# A helical minibinder at the surface of a TolC family protein

## The target and the starting interface

The starting design is a 91-residue minibinder that lies against a helical surface of a TolC family protein from Cyanobacteriota. Structures and binding outcomes alike come from computation, and none has been checked by experiment.

Target sequence: MQLNEYPQAIAKLQRQILKLDQTVLGLQDTLAILSLEIEKQVVSDASLTNDTKRKARRLELQQSDLDYAKAAIDFKTAQFERERLDIELHLLRNQFSLLKLEARREIAAMELHASSAA

Starting binder sequence: SEASAFLRRLARKILKAAKDGLIDIEELASYLHTLLKILSEIEEVDEEDAEFAKKLAKILDKIAEELKKNGGKPEEIKEEVVREVEKVLES

The two are predicted to dock like this:
Amino acid sequence: MQLNEYPQAIAKLQRQILKLDQTVLGLQDTLAILSLEIEKQVVSDASLTNDTKRKARRLELQQSDLDYAKAAIDFKTAQFERERLDIELHLLRNQFSLLKLEARREIAAMELHASSAA
Amino acid sequence: SEASAFLRRLARKILKAAKDGLIDIEELASYLHTLLKILSEIEEVDEEDAEFAKKLAKILDKIAEELKKNGGKPEEIKEEVVREVEKVLES
């Protein structure tokens, strides 16, 4: 990738990350909505006498709810893709910094050489 | 469509939570806004979903107006909103 192409490539990744951030937030809200009835069942069940039993029942209800299970998979998938793009963005920024440094070193070397020749 | 059926299931769960006292008027408004946001991200929205979105947006505007007015009565506003959204889901 040429030095002058990095700003556009970086901006493209940043826009993709922003879109994924919006998707993650929407899925988080979706999971919260789907949990409303589940939490009512767990909190109101007197047979669940401790937090361990409540956690186990909550997980059981969440796993048996097809809408919740799909949204949970989609949420994790979006988070993992967001993390992957963030790593790629960090790499592009580091590569851009290194190429800028090398370009400055080349200019400085040319200026020094031209001064010496004079 | 599957997306439309899913959104109507979410709306019904939100209404049930409001009726059961699990969420207040501000939470109800926030979750209804989330439905609109999800609808706006669908690339091809059919006419039923577009009308559903329009009706939800009007309800949210009404919530904002009612709450500005003297602070409103949050529980009465919540009950009215639940009835309004139920009508939208039944049509």

On binder helix 1, Leu10, Lys13, Ile14 and Ala17 cover a hydrophobic patch formed by target Ile33, Leu34 and Leu36. Binder Arg9 and Asp20 flank it, making salt bridges to target Asp67 and Lys40, respectively. In the following loop, binder Leu22 rests on target Lys40 and binder Ile23 on target Leu36. From helix 2, Tyr31 meets target Ile33 and Thr34 hydrogen-bonds to target Asp29.

Every swap is made in the binder, and each design is compared with the baseline, the best design up to that point. Swaps stay only when their design becomes the baseline.

## Helix 1 and the adjoining loop

Swapping arginine 9 to tyrosine and leucine 22 to valine is predicted to diminish binding sharply, and no reliable placement emerges. Tyrosine cannot reproduce the salt bridge to target Asp67, and valine has less reach toward target Lys40. Either could matter.

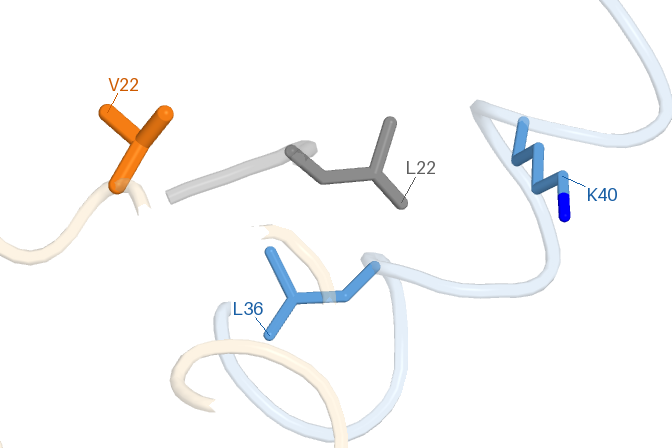
Leucine 22 to valine is overlaid on the baseline pose near target Leu36 and Lys40, with the old side chain gray, the new one orange and target residues blue. In every panel, a dashed line is a polar contact in that particular model; the description keeps to bonds found in a majority of the models.

A design combining phenylalanine 6 to leucine, isoleucine 14 to methionine and leucine 22 to glutamine comes out far behind in the prediction. The original side chains lie against target Thr30 and Asp67, Ile33, and Lys40, respectively. With all three altered and no trustworthy pose, the cause remains open.

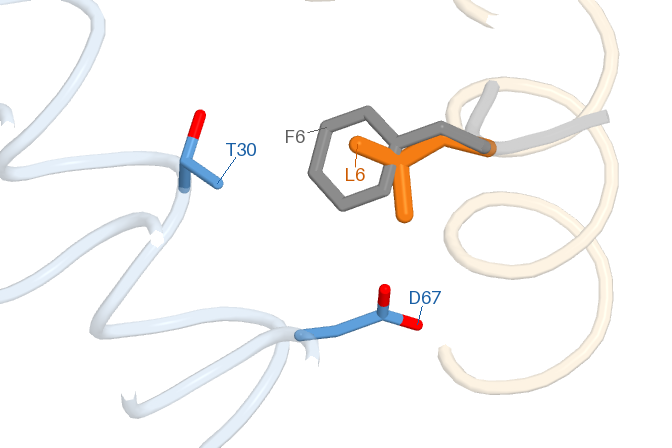
Phenylalanine 6 to leucine is overlaid on the baseline pose beside target Thr30 and Asp67.

## The interface margins and supporting helices

For lysine 37 to arginine with isoleucine 38 to glutamine, the predicted effect is positive. In helix 2, Ile38 only grazes target Thr30, whereas Gln38 hydrogen-bonds to it and to the backbone of target Gly26. Arg37 has no persistent contact, so an amide suited to this polar margin is the likelier explanation, although the swaps are not separated. This design becomes the baseline.

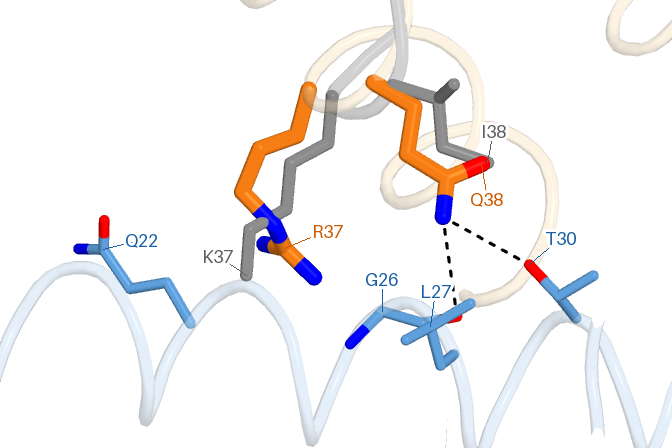
Isoleucine 38 to glutamine and lysine 37 to arginine appear with target Gln22, Gly26 and Thr30.

Changing phenylalanine 6 to leucine and leucine 67 to valine is predicted to be highly damaging. No dependable pose results. Binder Leu67, in helix 3, has no regular target contact, so any effect there may act through the fold. It cannot be distinguished from that of shrinking the side chain against target Thr30 and Asp67.

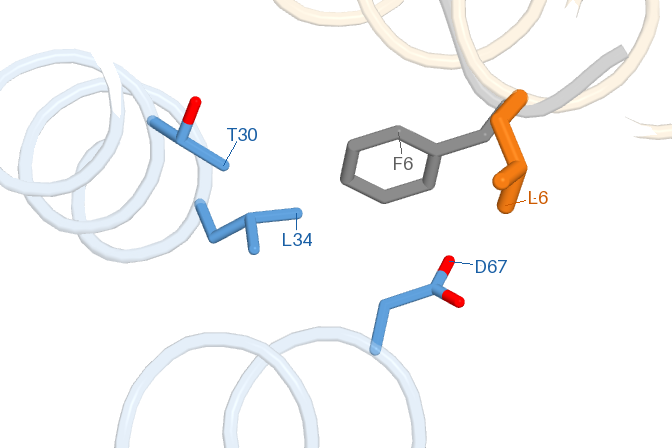
Phenylalanine 6 to leucine is superimposed on the baseline pose near target Thr30, Leu34 and Asp67.

The design with lysine 13 to arginine and lysine 16 to isoleucine falls far behind in the prediction, with no convincing placement. The lysines lie against target Leu34 and Glu37, respectively. Isoleucine removes a positive charge near target Lys40, but also one beside the acidic Glu37, which may be the greater cost.

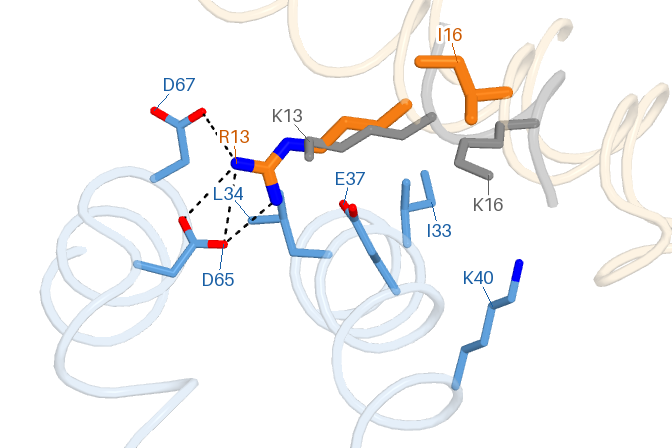
Lysine 13 to arginine and lysine 16 to isoleucine are shown with target Leu34, Glu37 and Lys40.

Together, isoleucine 14 to valine, leucine 28 to methionine and valine 81 to alanine are predicted to boost binding. Binder Val14 keeps the hydrophobic contact with target Ile33, while positions 28 and 81, in helices 2 and 4, have no lasting target contact before or after. The contacts do not explain the gain. All three swaps enter the baseline.

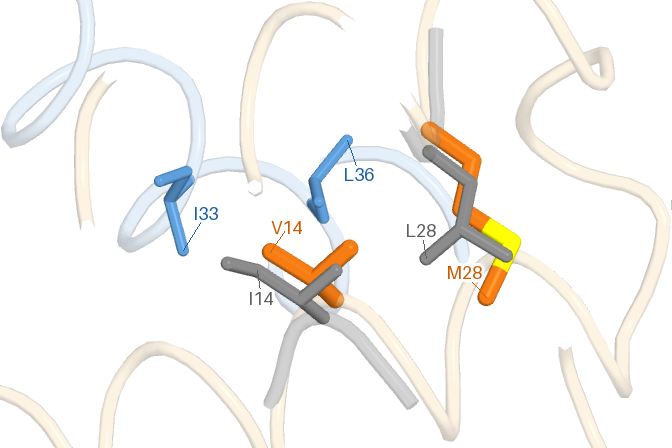
Isoleucine 14 to valine and leucine 28 to methionine are shown with target Ile33 and Leu36.

## The hydrophobic patch and its charged flanks

Swapping alanine 17 to lysine, aspartate 20 to serine and leucine 35 to valine has a strongly negative predicted effect. The binder finds no reliable pose. Plausibly, a long charged chain fits poorly against target Leu36, serine forfeits the salt bridge to target Lys40, and valine offers less cover for target Ile33.

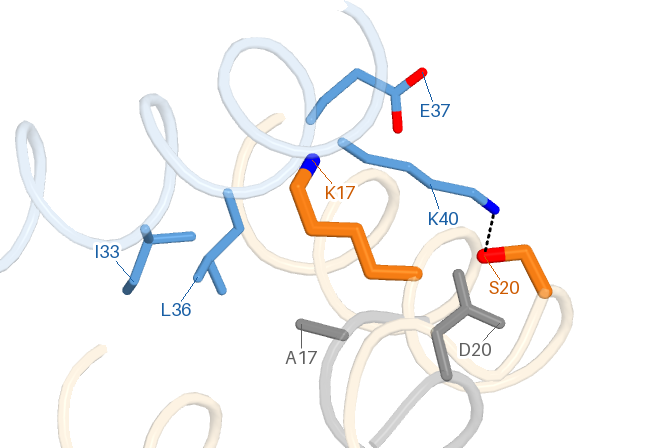
Alanine 17 to lysine and aspartate 20 to serine appear with target Ile33, Leu36, Glu37 and Lys40.

Arginine 9 to asparagine, lysine 16 to valine and aspartate 20 to asparagine are together predicted to diminish binding greatly. The binder shifts position, and none of the new residues holds a target contact. Both flanking salt bridges disappear, suggesting that these charges help align helix 1.

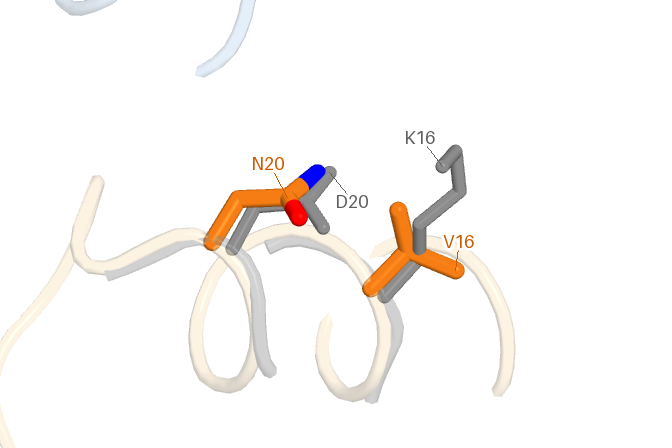
Aspartate 20 to asparagine and lysine 16 to valine are shown with the old binder overlaid on the new pose and no target residue close enough to draw.

## The face of helix 2

A design carrying tyrosine 31 to serine, leucine 35 to glutamine and glutamine 38 to methionine comes out far behind in the prediction. Binder Ser31 and Gln35 hydrogen-bond to target Asp29 and Thr30, respectively, and Met38 rests on target Gly26 and Leu27. However, positions 31 and 35 no longer cover target Ile33, binder Thr34 loses target Asp29, and binder Ala17 loses target Leu36. The new polar contacts seem a poor exchange for that packing.

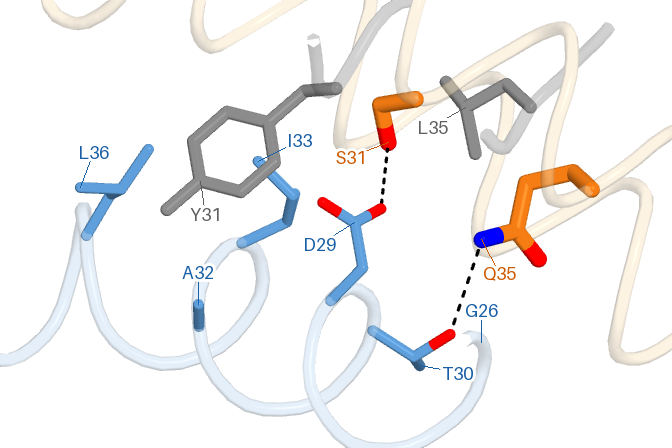
Tyrosine 31 to serine and leucine 35 to glutamine are shown with target Asp29, Thr30, Ala32 and Ile33.

Leucine 22 to lysine, glutamine 38 to valine and glutamate 41 to tyrosine are jointly predicted to be very damaging. Several contacts appear: binder Tyr41 lies on target Leu25 and Gly26, binder Arg37 pairs with target Asp29, and binder Lys22 makes a backbone hydrogen bond with target Lys40. Yet helix 1 loses its Val14 and Ala17 contacts and the Asp20 salt bridge, which probably outweighs these additions.

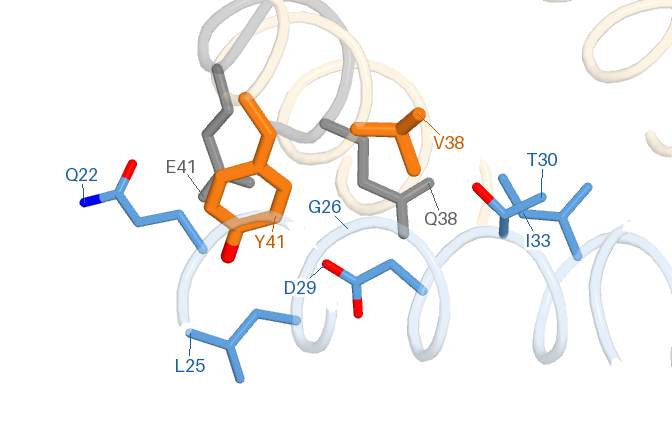
Glutamine 38 to valine and glutamate 41 to tyrosine appear near target Leu25, Gly26 and Asp29, with the old binder overlaid on the new pose.

## Helix 1 and the rim around target Asp29

With lysine 13 to tryptophan and alanine 17 to glycine, the predicted effect is strongly negative. The binder moves, and Trp13 lies against target Phe80, Glu83 and Arg84 instead of Leu34. The bulky ring may favor this other surface, though glycine could also contribute.

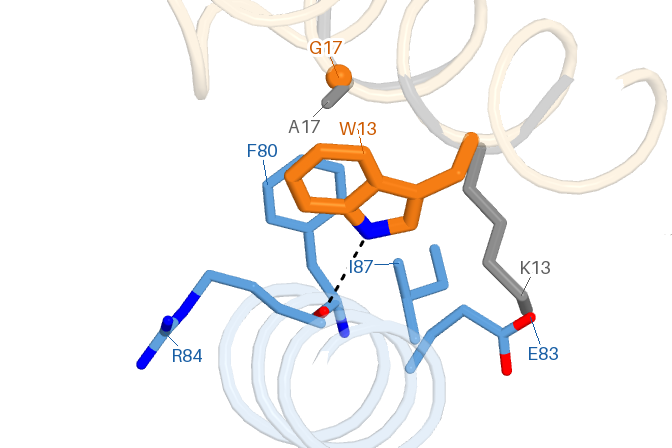
Lysine 13 to tryptophan and alanine 17 to glycine appear near target Phe80, Glu83 and Arg84, with the old binder overlaid on the new pose.

Swapping arginine 9 to lysine, serine 30 to glutamate and glutamine 38 to tryptophan is predicted to diminish binding substantially. Binder Lys9 preserves the salt bridge to target Asp67, and Trp38 lies on target Thr23 and Gly26. Binder Glu30 brings negative charge close to target Asp29, making repulsion one possible cause.

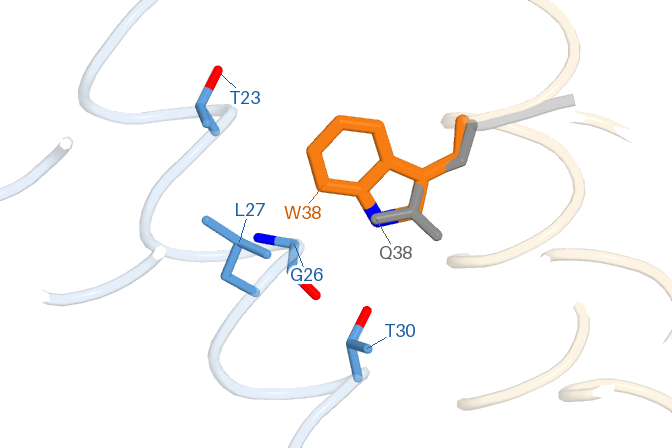
Glutamine 38 to tryptophan is shown with target Thr23, Gly26, Leu27 and Thr30.

The combination of lysine 13 to glutamate, serine 30 to isoleucine and glutamate 41 to valine lands far behind in the prediction and yields no credible pose. Glutamate shortens the side chain that covers target Leu34 and reverses its charge near target Glu37. That may be costly, but the helix 2 swaps cannot be excluded.

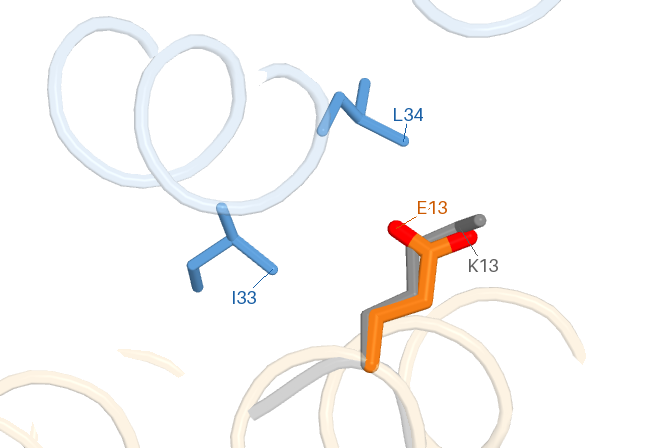
Lysine 13 to glutamate is overlaid on the baseline pose beside target Ile33 and Leu34.

Arginine 9 to glutamine, lysine 13 to arginine and aspartate 20 to asparagine are predicted to be highly damaging as a set. Both original salt bridges vanish and the binder relocates, with Arg13 pairing with target Glu83 and Asp86. Neutralizing both flanks again accompanies displacement, supporting a role for them in positioning.

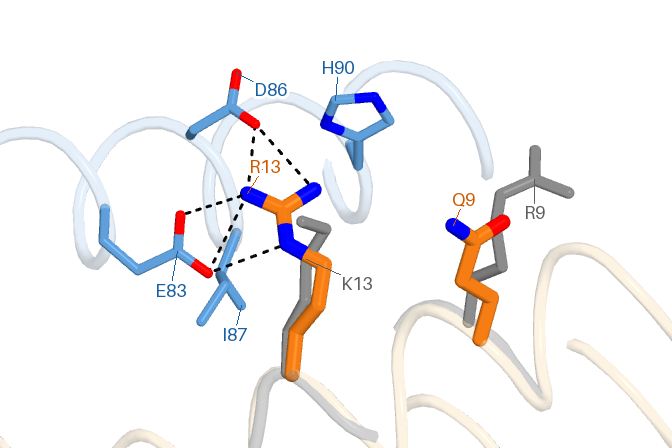
Lysine 13 to arginine and arginine 9 to glutamine appear near target Glu83, Asp86 and Ile87, with the old binder overlaid on the new pose.

## Contacts along both helices

Trimming leucine 15 to alanine and threonine 34 to alanine has a large negative predicted effect, leaving the placement uncertain. Ala34 lacks the hydroxyl that bonds to target Asp29. Binder Leu15 has no sustained target contact, but might support the fold.

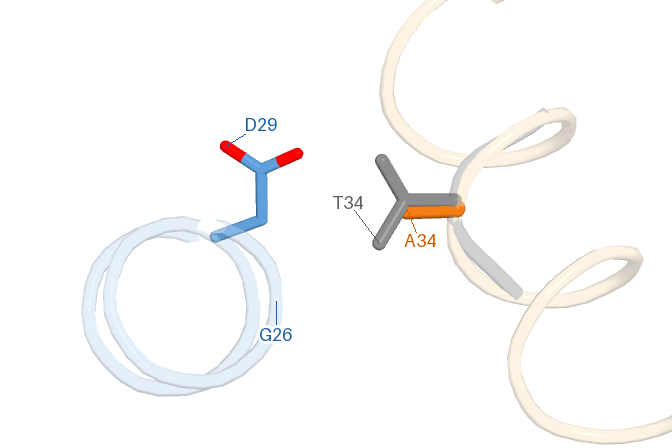
Threonine 34 to alanine is overlaid on the baseline pose near target Gly26 and Asp29.

A design with alanine 17 to serine, aspartate 20 to glutamate and serine 30 to glutamate comes out far behind in the prediction. Binder Ser17 still meets target Leu36, and Glu20 still pairs with target Lys40. Binder Glu30 makes no stable contact, and Tyr31 loses its packing against target Asp29. These modest changes do not readily explain so large a drop.

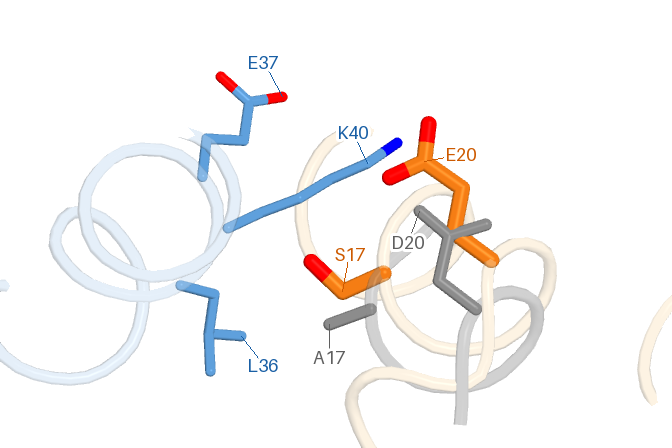
Aspartate 20 to glutamate and alanine 17 to serine are shown with target Leu36, Glu37 and Lys40.

Swapping threonine 34 to glutamate and glutamine 38 to alanine is predicted to diminish binding severely, and no reliable pose forms. A carboxylate replaces the hydrogen-bond donor facing target Asp29 and would probably be repelled. Alanine also removes the amide near target Thr30.

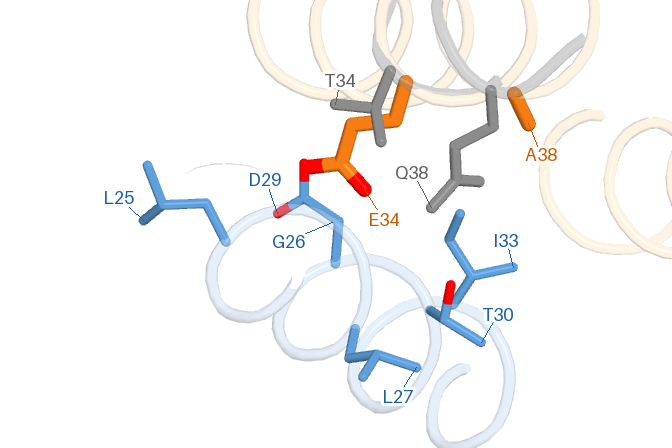
Glutamine 38 to alanine and threonine 34 to glutamate are overlaid on the baseline pose near target Gly26, Asp29 and Thr30.

Phenylalanine 6 to leucine, leucine 7 to valine and alanine 17 to glycine are together predicted to be advantageous, and join the baseline. Binder Leu6 keeps contact with target Asp67 but not Thr30, Val7 has no regular target contact, and Gly17 only brushes target Leu36. Binder Lys13 gains a salt bridge to target Glu37, binder Leu22 reaches target Leu36, and binder Asp20 no longer sits close to the like-charged Glu37. Smaller side chains may let helix 1 settle more favorably. Leu6 and Gly17 both occur in earlier designs that fall behind, so their effect evidently depends on the accompanying sequence.

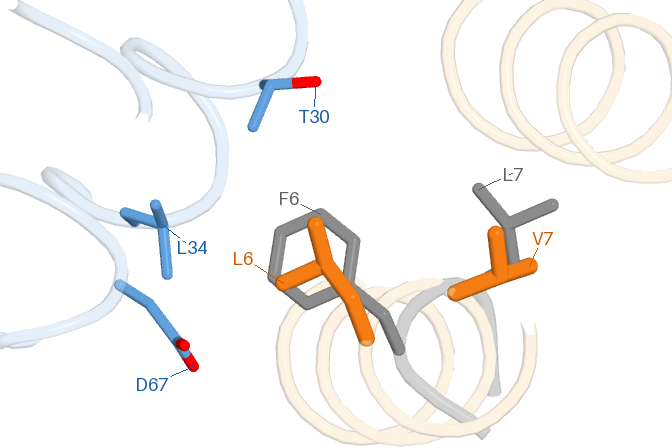
Phenylalanine 6 to leucine and leucine 7 to valine are shown with target Thr30, Leu34 and Asp67.

## What the target wants from a binder

This last baseline is the best design overall. It has a confidently modelled interface and comes out far ahead of the start in the prediction.

Final binder sequence: SEASALVRRLARKVLKGAKDGLIDIEEMASYLHTLLRQLSEIEEVDEEDAEFAKKLAKILDKIAEELKKNGGKPEEIKEEAVREVEKVLES

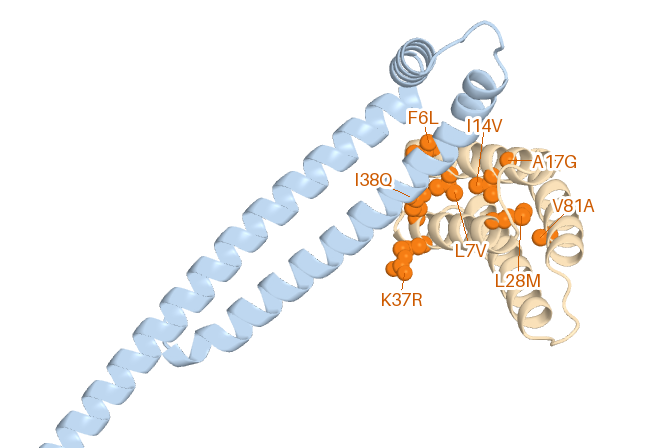
The whole final complex shows the target in pale blue, the binder in pale orange and the side chains that differ from the start as orange spheres.

Because every design combines swaps, preferences at single positions are inferences. The predictions favor hydrophobic cover for target Ile33, Leu34 and Leu36, supplied by binder Leu10, Val14, Leu22, Ile23 and Tyr31, with a small residue at position 17. Around that patch they favor complementary charges: binder Arg9 for target Asp67, binder Lys13 and Lys16 beside target Glu37, and binder Asp20 for target Lys40. On helix 2 they favor polar side chains, with Thr34 facing target Asp29 and Gln38 facing target Thr30.

The predictions disfavor neutralizing both flanking salt bridges, replacing Lys13, making binder positions 31 and 35 small or polar, and placing glutamate at 30 or 34 near target Asp29. New contacts at the rim are not predicted to make up for losing the central packing.